The target is a HIT domain-containing protein from Pseudomonadota.

Target sequence: MTDCFVCTKHKTLSPDLAMNIDGYNDFVVAHAPDRTADSTNLIGTLIIEPRVHVQNWSELNPQQAAQLWSLIGRVTGTLYAHSQIEHVYTWVFGDAVSHLHVWLMPRYKGTPREYWGIKVSEWPEAPKGGQVQMASFIKELNALTSKAETA

Starting binder sequence: MSEKERLKKSYEELVEKYGDYEGAQKALFRVQYYLFYAEDIPAYRENKKLIKILKEAVEELKKLVEKYKKQQ

Folding the sequences together gives this model.
């Protein structure tokens, strides 16, 4: 558990980049933080991670696995409620760190086919931004999630 | 602007806003995240030059964080 970047990230994550979803306290759902000063993150790049350090799918017990997939489904549904998102990619790679993490990557309406799939963040005209735009997007998602929960 | 220049600018802005210790801590987190992103995402993980730059920046920033922690 020492030196795991994901475990460390959970202790220092900005609250305004996190989605607040009741019933899933054992997981973190957050916008990927700003990686450069020039505000070039694809808006809506989300990461879902269990708080417990597990390396891969096989290390989840049945309840954890069920909760994680249910959460992925809810967050995916919230992204699809956004009027400009036409598709959501779900990626699990695990190459950088051995803490299970799931990327949710939006494909915005109008994305040329050459940017579909693993190139979706490379489309120059896709919505990109920094802390302000990312936090604003998370507030929008939190509002959509709260509405769905009360319906 | 080169990636090294972007990282230096990012560091300088954070130190100016938050002071030496907290600024270095935030800069380290940002570069560690960038490295995490670059090593995981297929579009970036074959960019060996970028990954080397990020790894070196992480080590440099760790030293700065430790230096300023001792000055607290």
């Amino acid at each position: 558990m020492t030196d795991c970047f994901v475990c460390t990230k959970h202790k220092t994550l900005s609250p305004d980049l996190a989605m607040n979803i009741d019933g899933y306290n054992d997981f973190v759902v957050a916008h990927a933080p700003d990686r450069t000063a020039d505000s070039t993150n694809l808006i809506g790049t989300l990461i879902i991670e269990p708080r417990v350090h597990v390396q891969n799918w096989s290390e989840l017990n049945p309840q954890q696995a069920a909760q994680l997939w249910s959460l992925i489904g809810r967050v995916t549904g919230t992204l699809y409620a956004h009027s400009q998102i036409e598709h959501v990619y779900t990626w699990v790679f695990g190459d950088a760190v051995s803490h299970l993490h799931v990327w949710l990557m939006p494909r915005y309406k109008g994305t040329p086919r050459e940017y579909w799939g693993i190139k979706v963040s490379e489309w120059p005209e896709a919505p990109k931004g920094g802390q302000v735009q990312m936090a604003s997007f998370i507030k929008e998602l939190n509002a959509l999630t709260s509405k769905a929960e009360t319906a | 602007m080169s990636e090294k220049e972007r990282l230096k600018k990012s560091y300088e802005e954070l130190v100016e806003k938050y002071g030496d210790y907290e600024g270095a801590q935030k800069a380290l987190f940002r570069v560690q995240y960038y490295l995490f992103y670059a090593e995981d995402i297929p579009a970036y993980r074959e960019n060996k030059k970028l990954i080397k730059i990020l790894k070196e920046a992480v080590e440099e920033l760790k030293k700065l964080v430790e230096k300023y922690k001792k000055q607290q």

None of these binders was made or tested, and all structures and binding effects are computed predictions.

## Round 1: Position 33

The first swap changed tyrosine 33 to phenylalanine in the binder's second helix, where it lay against target Phe5, Ala32, Pro33, Arg35 and Ile47. Predicted binding improved, and the swap was kept. Phe33 touched the same residues, so this largely nonpolar pocket probably suited a ring without a hydroxyl to bury.

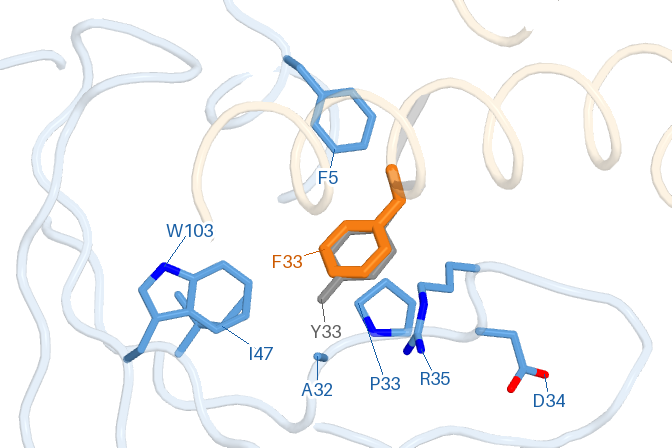
Tyrosine 33 (gray) to phenylalanine (orange), with target residues in blue, including Phe5, Pro33 and Ile47. Here and below, any dashes link polar atoms that lie close in one sampled model; a bond that most other predictions lack is treated as absent in the text.

## Round 2: Positions 33 and 40

Two swaps came together, phenylalanine 33 to leucine and aspartate 40 to asparagine. Phe33 occupied the pocket just described, while Asp40, on the same helix, hydrogen-bonded to target His101, Trp103 and the backbone of Gly94 through Ala96. The pair ranked far worse and was dropped. No reliable binding pose emerged, and this round could not separate the loss of a ring from the loss of a charge.

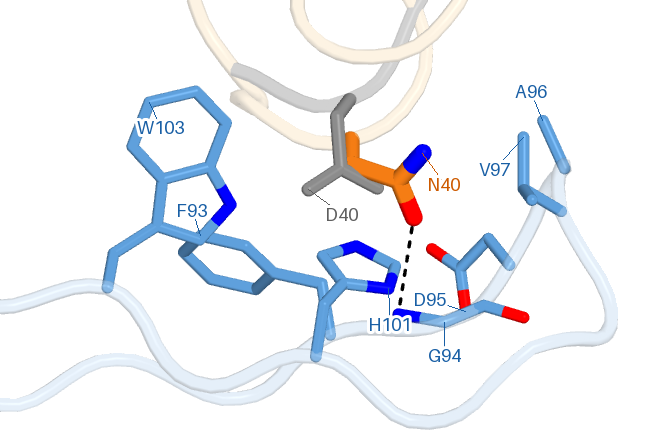
Aspartate 40 to asparagine, near target Gly94, Asp95, Ala96, His101 and Trp103.

## Round 3: Position 34

Next came tyrosine 34 to histidine, at a second-helix position resting on target Arg35 and Thr36. This design came out ahead in the prediction and became the best design so far. His34 stayed against Arg35 and hydrogen-bonded to the side chain and backbone of Thr36, while binder Tyr44 gained a hydrogen bond to target Ser121. The smaller ring likely placed its nitrogens well for this polar loop.

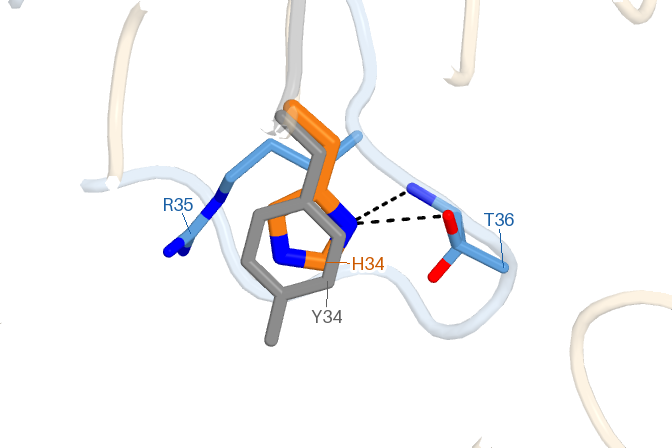
Tyrosine 34 to histidine, beside target Arg35 and Thr36.

## Round 4: Position 45

In the loop after the second helix, a swap of arginine 45 to lysine altered the binder's salt-bridge partner for target Asp95. Predicted binding was essentially unchanged, and arginine stayed. Lysine made the same bridge, suggesting that either positive side chain could serve.

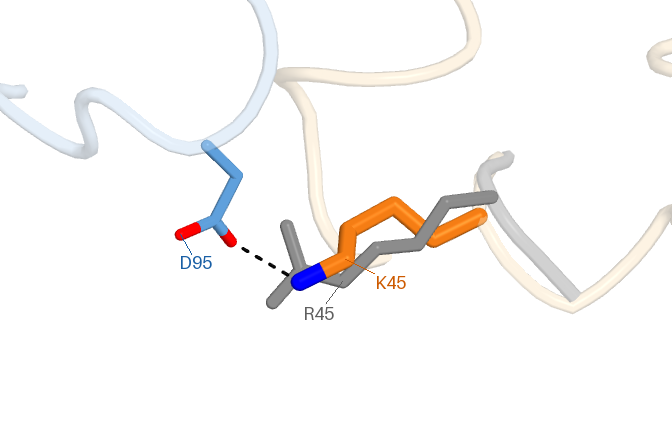
Arginine 45 to lysine, with target Asp95.

## Round 5: Position 30

The binder's second helix received arginine 30 to leucine. The arginine had lain along target Asp34, Arg35 and Thr36. Predicted binding was greatly reduced, and the swap was discarded. Leu30 only grazed Asp34, Arg35 and Ala37 of the target, probably lacking the reach and polarity this loop favored.

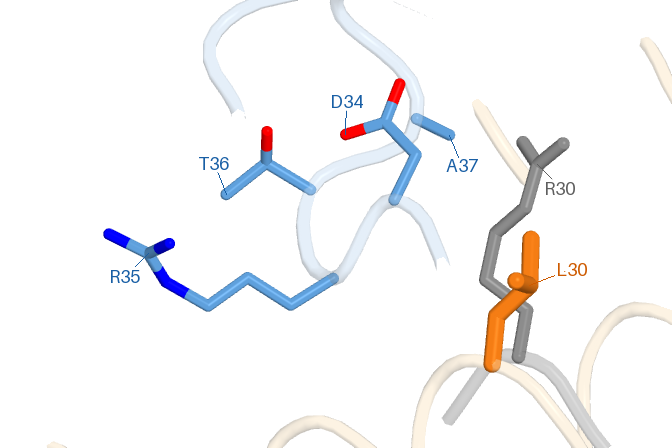
Arginine 30 to leucine, by target Asp34, Arg35, Thr36 and Ala37.

## Round 6: Position 33

Changing phenylalanine 33 to alanine removed the binder ring seated among target Phe5, Ala32, Pro33, Arg35 and Ile47. The variant fell far behind in the prediction and was set aside. Ala33 reached only Phe5 and Pro33. Binder Tyr37 picked up target Ala32 and Pro33, but binder Arg30 and Phe36 lost contacts. A methyl group apparently left too much of the pocket empty.

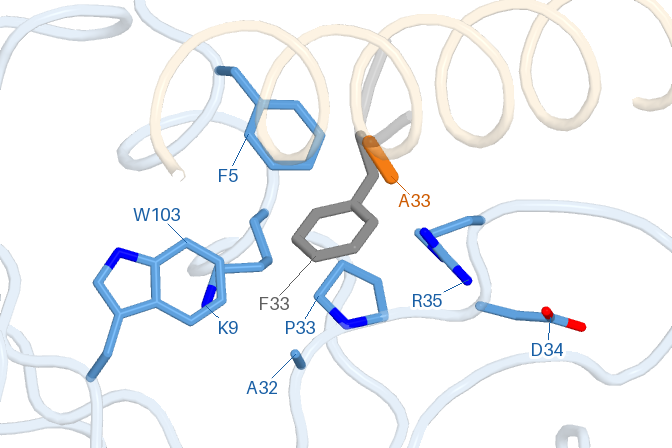
Alanine in place of phenylalanine 33, near target Phe5, Ala32, Pro33 and Arg35.

## Round 7: Positions 42 and 45

This round combined proline 42 to tyrosine with arginine 45 to lysine. Pro42, at the end of the binder's second helix, touched target Phe93 and Ile118, and Arg45 paired with target Asp95. The design ranked better, and both swaps were carried forward.

Tyr42 hydrogen-bonded to target Arg35, and Lys45 formed a salt bridge with target Glu122. Binder Tyr44 settled against target Ile118 and Lys119, although binder Asp40 gave up some contacts. Since lysine alone had made little difference, the gain plausibly came from the tyrosine or from the two acting together.

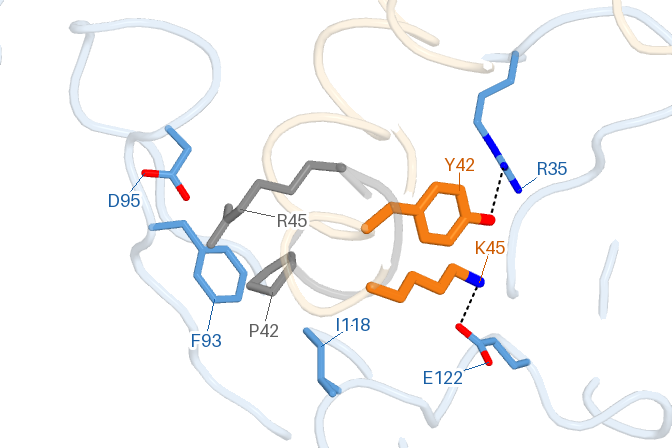
Proline 42 to tyrosine and arginine 45 to lysine, with target Arg35, Phe93, Asp95, Ile118 and Glu122.

## Round 8: Positions 36 and 44

The swaps were phenylalanine 36 to isoleucine and tyrosine 44 to phenylalanine. Binder Phe36 nestled among target Phe5, Val6, Ala96, Val97, His101 and Trp103. In the binder's loop, Tyr44 touched target Ile118 and Lys119 and hydrogen-bonded to Glu122. Predicted binding was reduced, so neither swap was kept.

Ile36 no longer reached Val6, His101 or Trp103, and Phe44 retained its packing without the hydrogen bond. Binder His34 also lost its bonds to target Thr36. Either the smaller side chain or the missing hydroxyl could have been responsible.

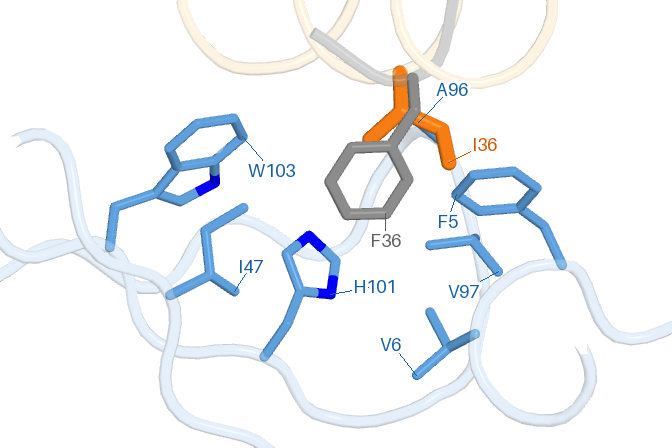
Phenylalanine 36 to isoleucine, among target Phe5, Val6, Ala96, Val97, His101 and Trp103.

## Round 9: Position 33

With phenylalanine 33 to tryptophan, a larger ring replaced the binder's contact with target Phe5, Ala32, Pro33, Arg35 and Ile47. It ranked far worse than the best design so far, and phenylalanine stayed. Trp33 gained target Lys9 but lost Arg35. Binder Phe29 left target Pro33, and binder Arg30 lost its salt bridge to target Asp34, suggesting that the extra bulk displaced neighboring side chains.

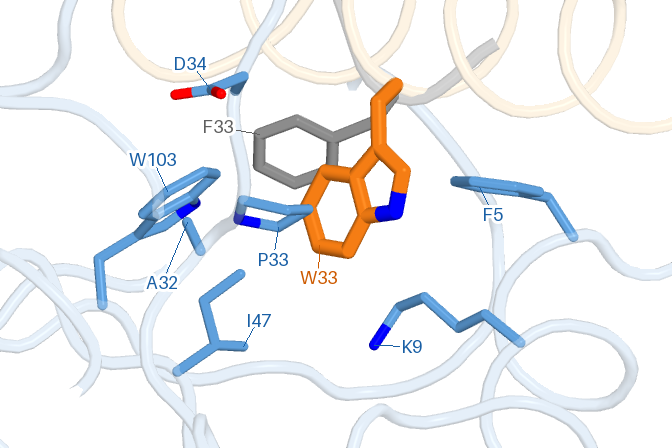
Phenylalanine 33 to tryptophan, with target Phe5, Lys9, Ala32, Pro33 and Ile47.

## Round 10: Positions 29 and 44

Here phenylalanine 29 to tyrosine accompanied tyrosine 44 to arginine. Phe29, on the binder's second helix, leaned on target Phe5, Lys9 and Pro33, while Tyr44 met target Ile118, Lys119 and Glu122. The pair came out far behind in the prediction and was dropped. Tyr29 lost Pro33, Arg44 found no stable partner, and binder Tyr37 lost a hydrogen bond to target Ser121. Arginine may have been ill-suited beside the positive Lys119, but neither swap was tried alone.

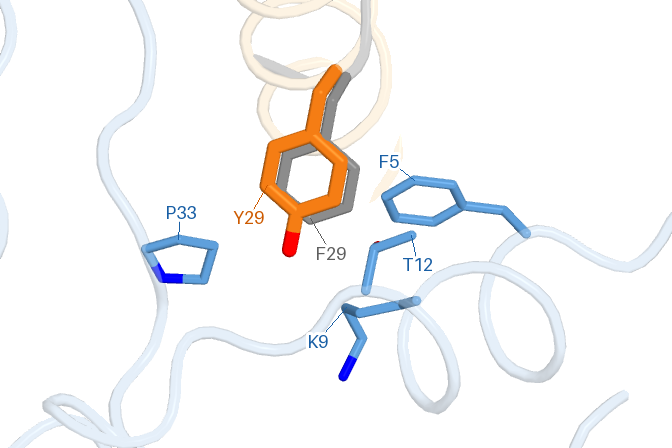
Phenylalanine 29 to tyrosine, near target Phe5, Lys9, Thr12 and Pro33.

## Round 11: Positions 37 and 40

The second helix took tyrosine 37 to asparagine and aspartate 40 to alanine. Binder Tyr37 rested on target Arg35 and Trp103 and hydrogen-bonded to Ser121. Binder Asp40 bonded to target His101, Trp103 and the backbone of Asp95 and Ala96. Predicted binding dropped sharply, and both swaps were discarded. The binder could not be placed with confidence, perhaps because a broad ring and a polar anchor had gone together.

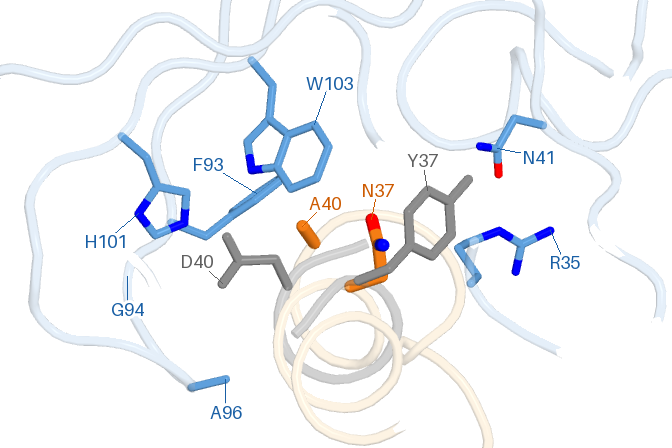
Tyrosine 37 to asparagine and aspartate 40 to alanine, near target Arg35, Ala96, His101 and Trp103.

## Round 12: Position 33

The binder swap of phenylalanine 33 to leucine was now made alone, in the pocket formed by target Phe5, Ala32, Pro33, Arg35 and Ile47. It ranked far worse and was not kept. Leu33 missed Ala32 and Ile47, and binder Arg30 again lost its salt bridge. Hydrophobicity alone seemed insufficient: the pocket apparently favored a flat ring of phenylalanine's size.

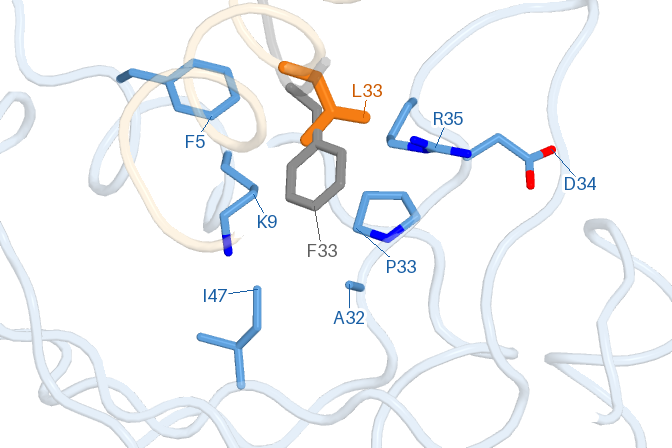
Phenylalanine 33 to leucine, among target Phe5, Ala32, Pro33, Arg35 and Ile47.

## Round 13: Positions 6 and 41

This round paired arginine 6 to lysine with isoleucine 41 to leucine. Arg6, on the binder's first helix, only brushed the target loop from Thr36 to Ser39, while Ile41, on the second, lay against target Trp91 and Trp103. Predicted binding was greatly reduced, and the best design so far stood. No dependable pose was found, leaving no contacts to explain why such conservative swaps cost so much.

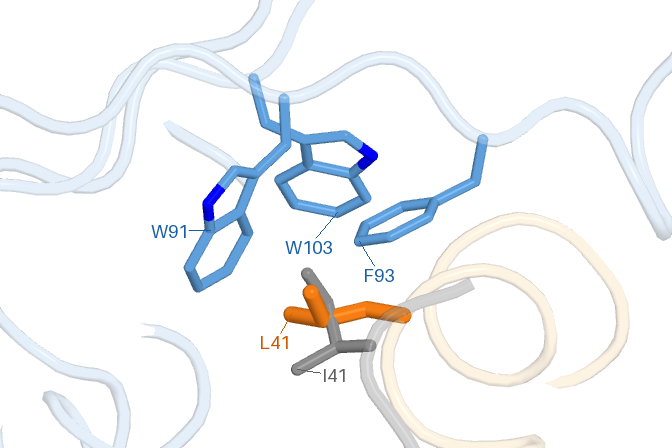
Isoleucine 41 to leucine, beside target Trp91, Phe93 and Trp103.

## Round 14: Positions 29 and 37

The next pair was phenylalanine 29 to tyrosine and tyrosine 37 to aspartate. Binder Phe29 touched target Phe5, Lys9 and Pro33, and binder Tyr37 met target Arg35, Trp103 and Ser121. The design ranked far worse and was dropped. Its pose was too uncertain to interpret, though trading a ring for a charge beside Trp103 may have been costly, as may the hydroxyl added at binder position 29.

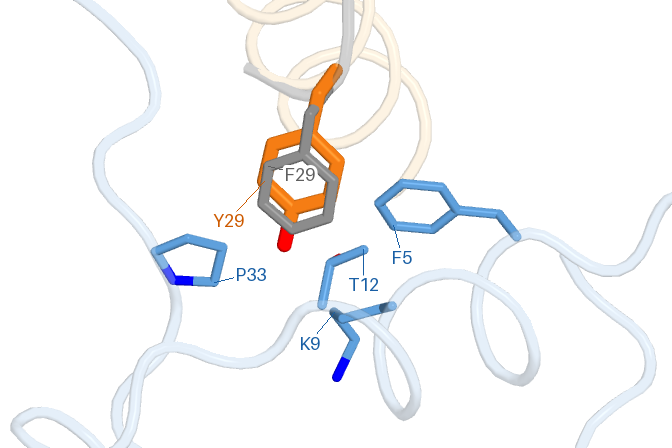
Tyrosine in place of phenylalanine 29, with target Phe5, Lys9, Thr12 and Pro33.

## Round 15: Positions 10 and 37

The swaps serine 10 to alanine and tyrosine 37 to isoleucine were made together. Ser10, on the binder's first helix, skimmed target Thr36 and Ala37, while Tyr37 contacted target Arg35, Trp103 and Ser121. The prediction put this pair far behind, and neither was retained.

Ala10 rested on Ala37, and Ile37 kept Arg35 and Trp103 but could not hydrogen-bond to Ser121. Binder His34 lost its bonds to target Thr36. These polar losses may have outweighed the new packing, though neither swap could be singled out.

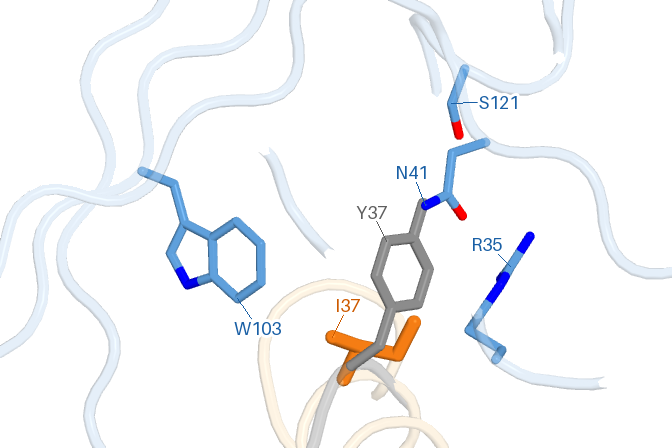
Tyrosine 37 to isoleucine, near target Arg35, Asn41, Trp103 and Ser121.

## Round 16: Position 40

This time aspartate 40 to asparagine was the only swap. Binder Asp40 lay against target Phe93 and hydrogen-bonded to His101, Trp103 and the backbone of Asp95 and Ala96, despite the nearby negative charge of Asp95. Predicted binding fell steeply, so aspartate stayed.

Of those hydrogen bonds, Asn40 kept only the one to Trp103, and binder His34 let go of target Thr36. A carboxylate accepts hydrogen bonds through both oxygens, whereas an amide replaces one with a donor. That acceptor ability probably mattered more than relieving the charge repulsion.

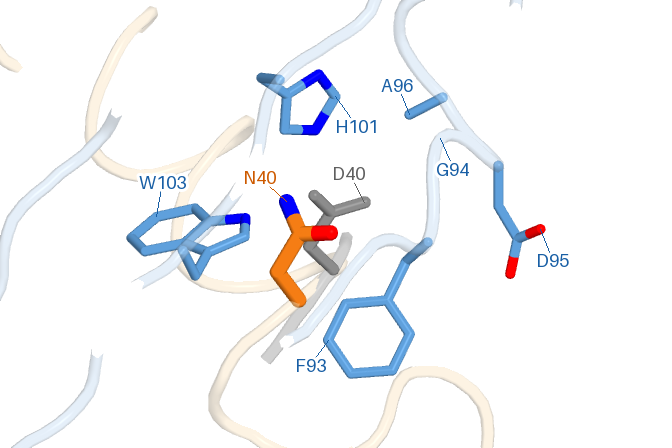
Aspartate 40 to asparagine, with target Phe93, Asp95, Ala96, His101 and Trp103.

## Round 17: Position 30

The swap arginine 30 to phenylalanine replaced a binder side chain that ran along target Asp34 through Thr36, forming a salt bridge with Asp34 and a hydrogen bond to the Arg35 backbone. The variant ranked worse and was set aside. Phe30 lay against Asp34 and Arg35 without either polar bond, and binder His34 lost target Thr36. As with leucine, a nonpolar side chain seemed unable to replace arginine's charge and hydrogen bonding.

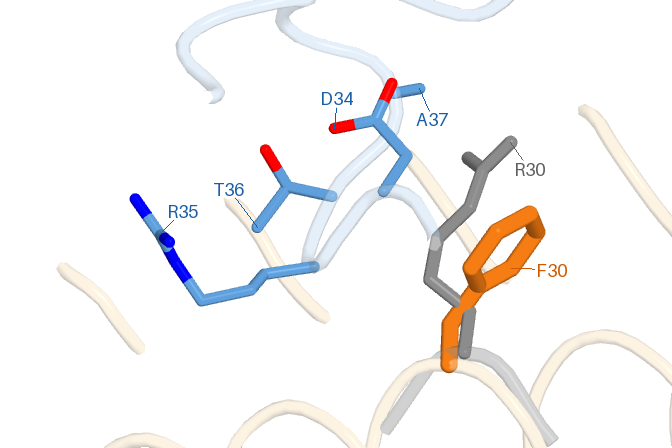
Arginine 30 to phenylalanine, by target Asp34, Arg35, Thr36 and Ala37.

## The final design

The best design overall came from round 7 and ranked far better than the start, with a confidently predicted interface. It carried tyrosine 33 to phenylalanine, tyrosine 34 to histidine, proline 42 to tyrosine and arginine 45 to lysine.

Final binder sequence: MSEKERLKKSYEELVEKYGDYEGAQKALFRVQFHLFYAEDIYAYKENKKLIKILKEAVEELKKLVEKYKKQQ

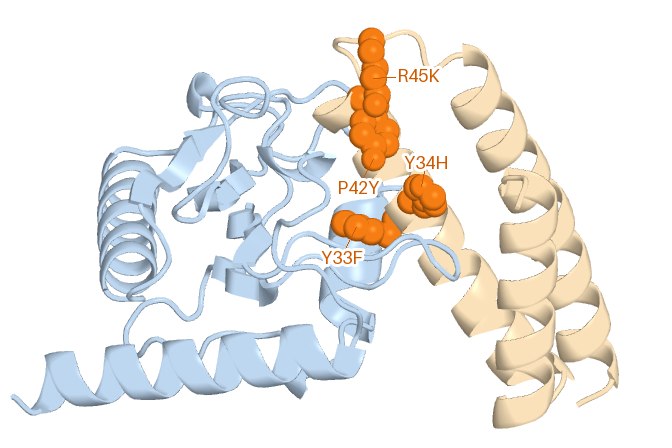
The final complex, with the target pale blue, the binder pale orange and side chains that differ from the start as orange spheres.

## What this target wants

The predictions favored an interface carried by the binder's second helix and the following loop. The clearest preferences were phenylalanine at binder position 33, filling the pocket by target Phe5 and Ile47; aspartate at 40, accepting hydrogen bonds from target His101, Trp103 and nearby backbone; and arginine at 30 with histidine at 34, bonding to the target's Asp34 to Thr36 loop. Tyrosine at 42, reaching target Arg35, was favored together with lysine at 45, facing target Glu122.

The predictions also supported keeping the binder's aromatic Phe29, Phe36, Tyr37 and Tyr44 and its branched Ile41, though less certainly, since these were changed only in paired swaps. They argued against smaller, bulkier or hydroxyl-bearing side chains at binder position 33, nonpolar ones at 30, and even a similarly shaped neutral amide at 40.